# Designing a nanobody against the Paenibacillus CxxH/CxxC protein

Target sequence: MTHLQQEELQTERDATGMYVVCKEHVELAIDMFVDEYEDAPDVVDLKETKFSDWDPPVKCKECEKKAEFLVV

Starting nanobody, numbered sequentially: EVQLLESGGGEVQPGGSLRLSCAASGFTFDGSSMHWYRQAPGKQREWVSTISPSGYTFYASSVKGRFTISRDNAKNTLYLQMSSLRAEDTAVYYCAKASYDPYTGRPYRYWGQGTLVTVKP

A model of the two together, with the target as the first chain:
Amino acid sequence: MTHLQQEELQTERDATGMYVVCKEHVELAIDMFVDEYEDAPDVVDLKETKFSDWDPPVKCKECEKKAEFLVV
Amino acid sequence: EVQLLESGGGEVQPGGSLRLSCAASGFTFDGSSMHWYRQAPGKQREWVSTISPSGYTFYASSVKGRFTISRDNAKNTLYLQMSSLRAEDTAVYYCAKASYDPYTGRPYRYWGQGTLVTVKP
């Protein structure tokens, strides 16, 4: 992957189809994903996953708690 | 080839119970998030429940407390135990596989053919 492709992937992850949330907001994130994209998201545990060229947000999108899951 | 086959649907009275099963093949089952969805006649498909590879469970508010999702990784089988069934639970229920590849950033999504659950008034 080139530097430009990596930056585009990071921007796409920040902009669309992706919710980074605490444990308490996973259900809300799934509901929002399904409402928007009409498809089944994955639920990825952030502590157990290494991402290529992406640093997940530290805080839940919906509150001030630590982010624990990616809904994508 | 990924295959998902739902079973266990049928007719039941209000307040009754059913257990749905989804037999999975063609992929590493224990590494995938698994989902149940449902679609009532004339309505859009609705999310019901999700179980992560680690076994965390999530539910739509409409079924929380009445439905239990589970998985048996040794048998490559996903389950939905439905209790306290209501007329509004009448729908075709679908099993779905979702996995996200964190290295490539690509999602994978597959659907079963569905099993009909009818709750008679």

Every structure described here, and every gain, loss or lack of change in binding, is computed rather than measured.

## CDR2 and CDR3

Q: What do binder replacements S52T in CDR2 and Y103D in CDR3 do?

A: They are expected to help, and this mutant becomes the baseline. Threonine's extra methyl group lets it rest against target V43, which serine only grazed. D103 hydrogen-bonds to target S52, where tyrosine simply packed. Either replacement could be responsible.

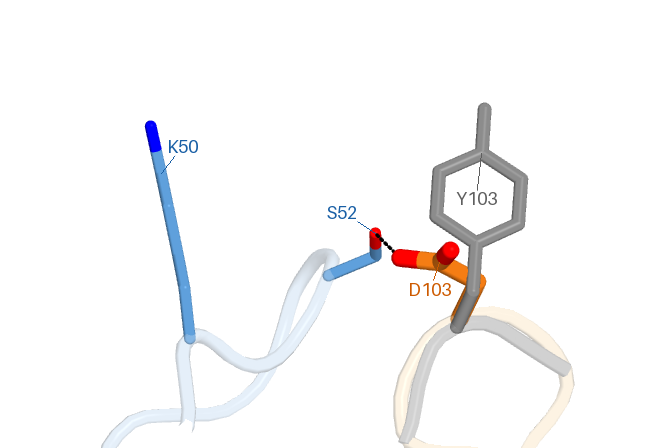
Y103D beside target K50 and S52, with the old side chain gray, the new one orange and target residues blue. Dashes in these pictures mark polar contacts in a single prediction; the text counts only contacts that most of the models share.

Q: How does the CDR2 pair T50P and F58M fare?

A: Predicted binding is far weaker, so the baseline stays. T50 lay against target V43, and F58 against target V26, E27 and F69. The mutant cannot be placed reliably, so its contacts are unknown. Proline may distort the backbone, or methionine may substitute poorly for a flat ring.

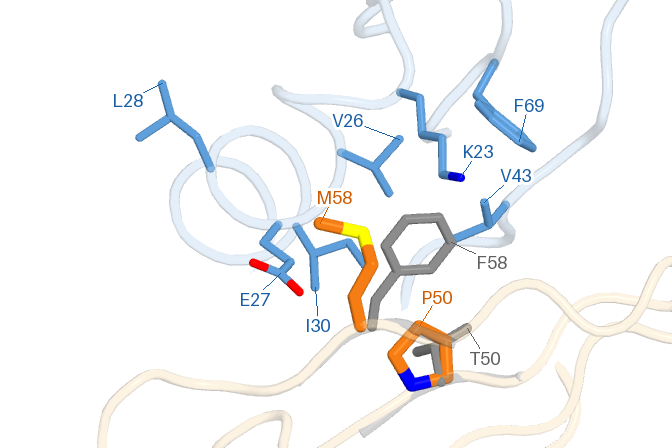
T50P and F58M, laid onto the earlier pose, near target V26, E27, V43 and F69.

Q: What about S54R, also in CDR2?

A: It is predicted to diminish binding greatly. Serine only skimmed target D45 and E48. Although these acids might seem good partners for arginine, no dependable pose emerges; perhaps the long side chain lacks room.

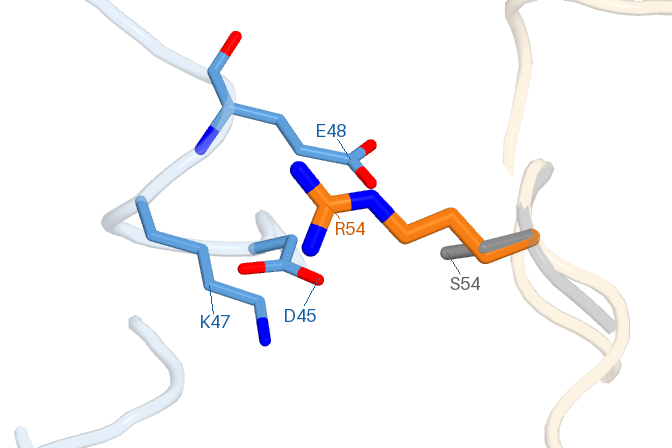
S54R, laid onto the earlier pose, near target D45, K47 and E48.

## CDR3 and the surface around target D42

Q: What follows from Y100F and R109K in CDR3?

A: Together they are expected to hurt considerably. F100 keeps target M18, L70 and V72 but loses F51 and the backbone hydrogen bond to D42. K109 still bonds to the backbone of target A40, but gives up arginine's salt bridge to D39 and bond to V72. Even conservative replacements can thin a contact network.

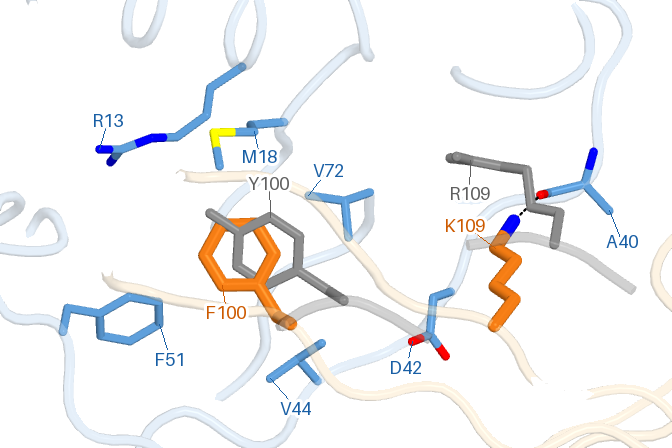
Y100F and R109K among target M18, A40, D42, F51 and V72.

Q: And A98P with Y100S, in the same loop?

A: Predicted binding is much weaker. Of alanine's target neighbours A40, P41 and D42, proline retains only D42, while S100 makes no lasting contact. The pose shifts, and binder P102 releases target T49, F51 and S52. Serine is probably too small to fill tyrosine's place, though proline may share the blame.

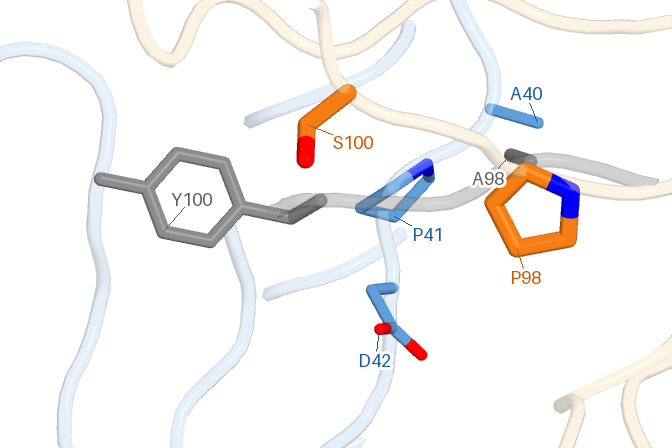
A98P and Y100S near target A40, P41 and D42, with the old binder laid onto the new pose.

## Across the CDR loops

Q: How do Y59R in CDR2 and P107L in CDR3 compare with the baseline?

A: Predicted binding is stronger, and both are kept. R59 preserves the backbone hydrogen bond to target E27 and adds a salt bridge to that helix residue, taking over from binder K64. L107, like proline, only brushes the target. The charge pairing is a plausible cause, but neither replacement is tested alone.

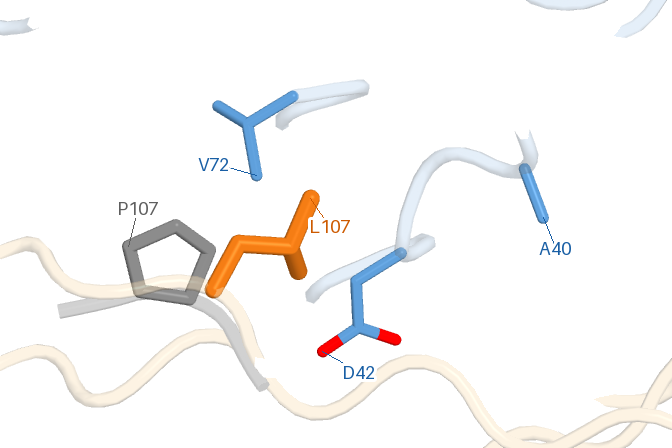
P107L near target A40, D42 and V72.

Q: What is the effect of S32Y in CDR1?

A: It is predicted to boost binding and joins the baseline. Neither serine nor tyrosine holds a steady target contact, so the effect appears indirect. The pose shifts: binder G105 and R106 gain hydrogen bonds to the backbone of target A15 and E12, respectively, while binder Y100 trades target V44 and F51 for A15.

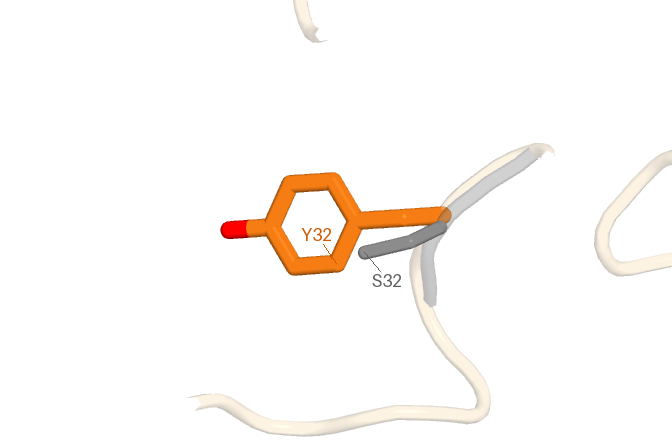
S32Y, with the old binder laid onto the new pose and no target residue close enough to draw.

Q: What happens with P102T in CDR3?

A: It is expected to hurt badly. Threonine keeps proline's contact with target F51, adds T49 and bonds to the backbone of K50. However, the binder's hydrogen bonds to the backbone of target A15 and E12 disappear. Proline's rigidity may help hold the loop in shape.

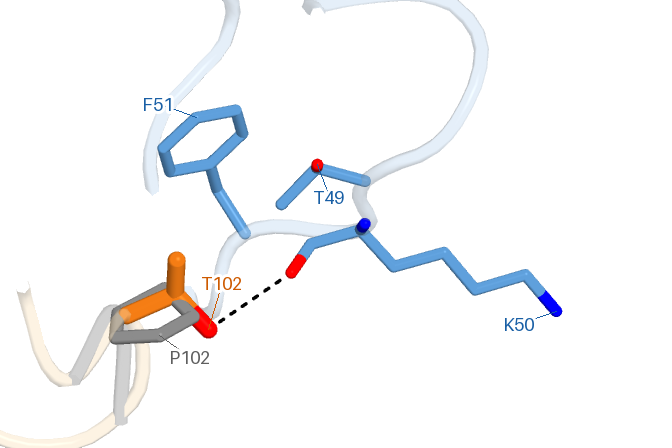
P102T near target T49, K50 and F51, with the old binder laid onto the new pose.

Q: How does S33F in CDR1 combine with Y56D in CDR2?

A: Predicted binding becomes far weaker. F33 meets target V43 and F69 but cannot make serine's hydrogen bond to the V43 backbone. D56 forms a salt bridge with target K23 but leaves F69. The new contacts apparently fail to repay the losses.

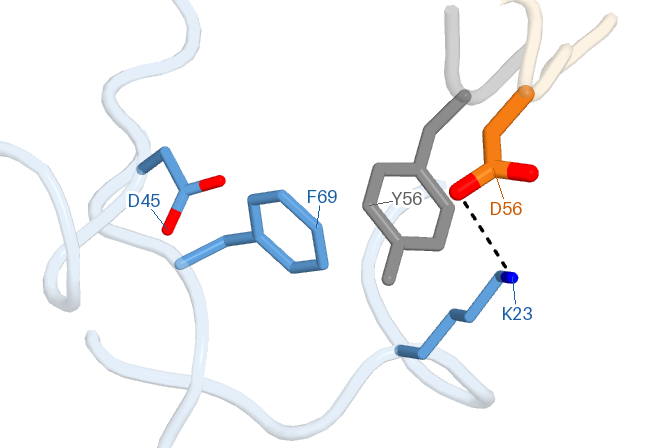
Y56D near target K23, D45 and F69.

Q: What if R59Y restores the CDR2 tyrosine while CDR3 takes Y100S?

A: The pair is predicted to diminish binding sharply. Y59 loses the salt bridge to target E27, although binder K64 recovers it. S100 abandons target A15, D42, L70 and V72, and scarcely reaches V44. Both mutants carrying Y100S fare poorly, which implicates serine without isolating it.

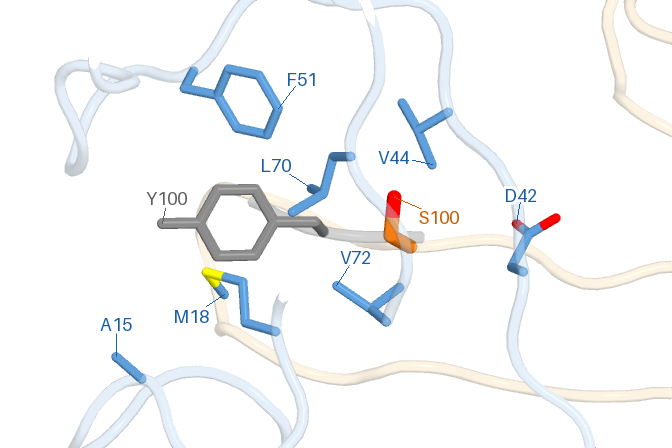
Y100S among target A15, D42, V44, L70 and V72.

## The far end of CDR3 and the neighbouring loops

Q: What results from F58V in CDR2 and R106N in CDR3?

A: Much weaker binding is predicted. The nanobody adopts a different pose, with position 58 leaving target V26, E27 and F69 for I30, V34 and P41. N106 lies along target E8 to Q10 and, being neutral, cannot reproduce arginine's salt bridges to E12 and D14. Either loss could drive the rearrangement.

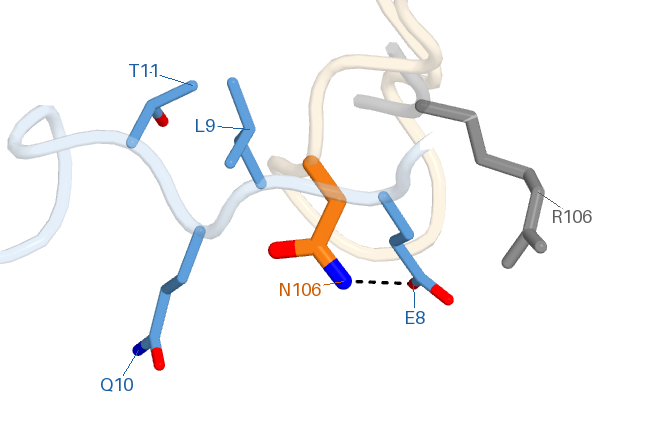
R106N near target E8, L9 and Q10, with the old binder laid onto the new pose.

Q: How do H35I in CDR1 and R109H in CDR3 perform?

A: They are expected to hurt substantially. Position 35 makes only glancing contact either way. H109 retains hydrogen bonds to target T11 and A40 but loses the D39 salt bridge, as suits a shorter, mostly uncharged side chain. The R109K mutant also lost that bridge, suggesting it matters, though both carry a second replacement.

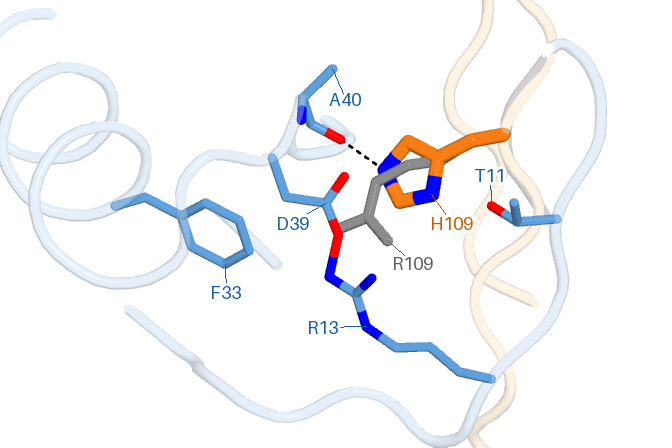
R109H near target T11, D39 and A40.

Q: What do L107F and Y110V do in CDR3?

A: Predicted binding drops steeply. F107 keeps leucine's contacts with target R13 and V72 and adds P41 and D42, while V110 still meets target Q10. These local contacts do not explain the result. Nearby, binder R106 loses its hydrogen bond to target E12 and salt bridge to D14, hinting at a disturbed loop.

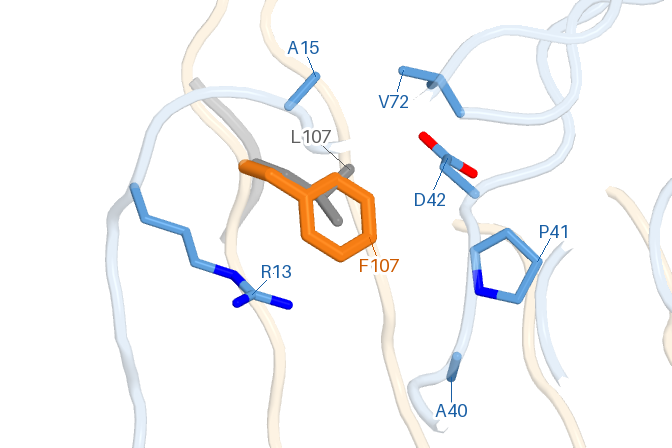
L107F near target R13, P41, D42 and V72.

Q: What does F58W alone do in CDR2?

A: Predicted binding is weaker. Tryptophan keeps phenylalanine's target partners V26, E27 and F69, adds V43 and hydrogen-bonds to the backbone of K23. The contacts give no reason for the decline; the larger ring may fit less comfortably.

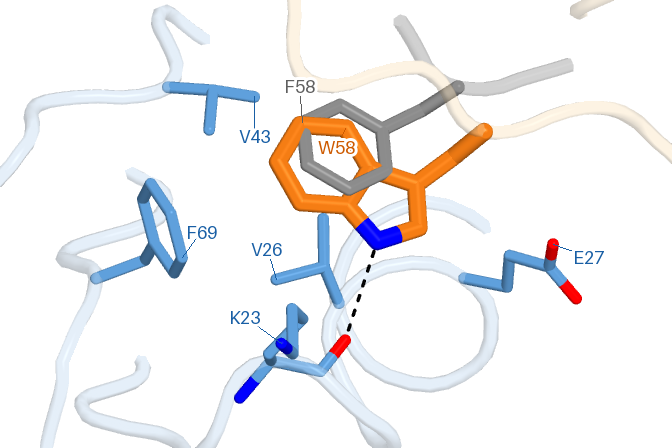
F58W among target K23, V26, E27, V43 and F69.

Q: What about T52D in CDR2 with L107I in CDR3?

A: This mutant is predicted to diminish binding greatly. Where threonine was neutral, D52 brings a negative charge close to target D45, probably causing repulsion. I107 keeps target V72 and gains T11, but loses leucine's backbone hydrogen bond with R13. Both replacements may contribute.

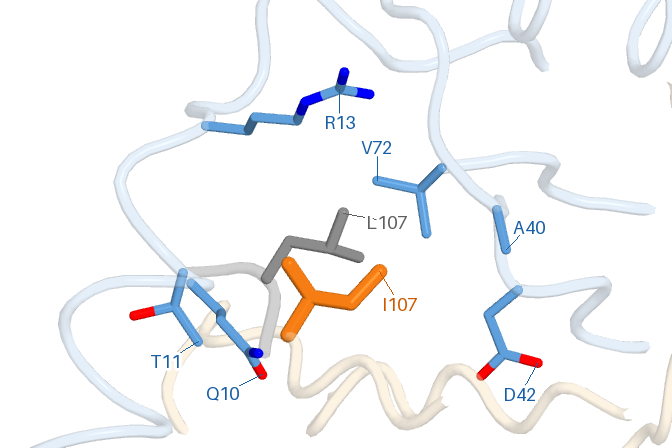
L107I near target T11, R13 and V72.

Q: How does Y100I alone fare in CDR3?

A: Predicted binding is about the same, and the baseline stands. Isoleucine preserves the backbone hydrogen bond to target D42 and packing against D42 and V72, exchanging A15 and L70 for F51. As the pose shifts, binder P102 regains a backbone bond with target S52, perhaps offsetting bonds lost to target A15 and E12. An aromatic ring seems dispensable here.

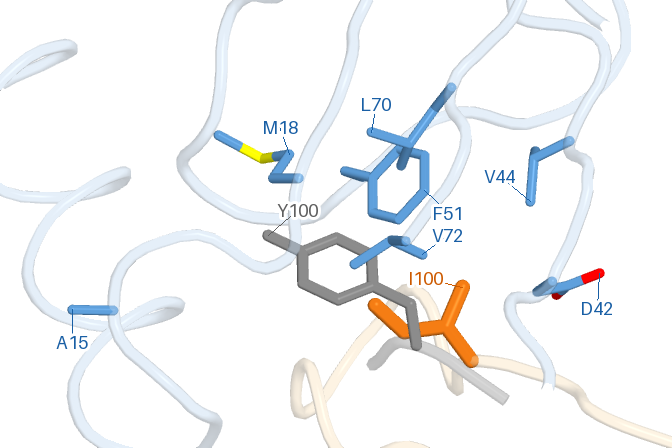
Y100I near target D42, F51 and V72, with the old binder laid onto the new pose.

## The whole interface

The best design carries S32Y, S52T, Y59R, Y103D and P107L, and its predicted binding is far stronger than the starting nanobody's.

Final sequence: EVQLLESGGGEVQPGGSLRLSCAASGFTFDGYSMHWYRQAPGKQREWVSTITPSGYTFRASSVKGRFTISRDNAKNTLYLQMSSLRAEDTAVYYCAKASYDPDTGRLYRYWGQGTLVTVKP

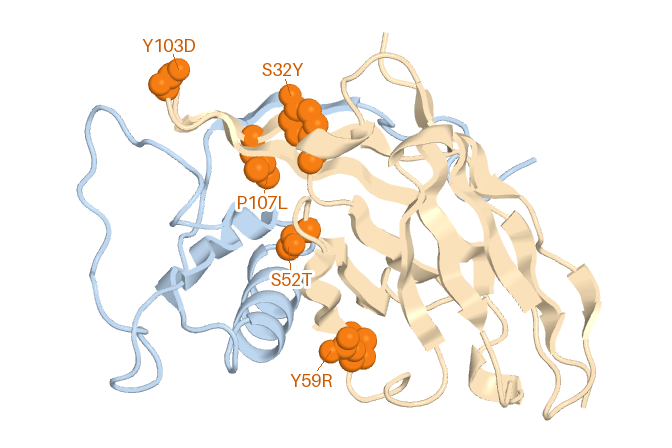
The final complex, with the target pale blue, the binder pale orange and side chains that differ from the start as orange spheres.

In CDR2, the predictions favor phenylalanine at 58 against target V26, E27 and F69, with arginine at 59 pairing with E27. Small, neutral, polar side chains appear to suit binder positions 33, 50, 52 and 54. Tyrosine at 32 is favored despite lacking a steady contact.

In CDR3, they favor a sizeable hydrophobic residue at 100, proline at 102, and arginines at 106 and 109 facing target E12, D14 and D39. Leucine at 107 belongs to a stretch whose backbone pairs with target L9, T11, R13 and A15.

The predictions argue against an acid near target D45, serine at binder 100, replacing those CDR3 arginines, and extra bulk at binder 33, 54, 58 or 107, although much of this evidence comes from paired replacements. They favor preserving the existing hydrogen bonds and charge pairs over simply adding contacts.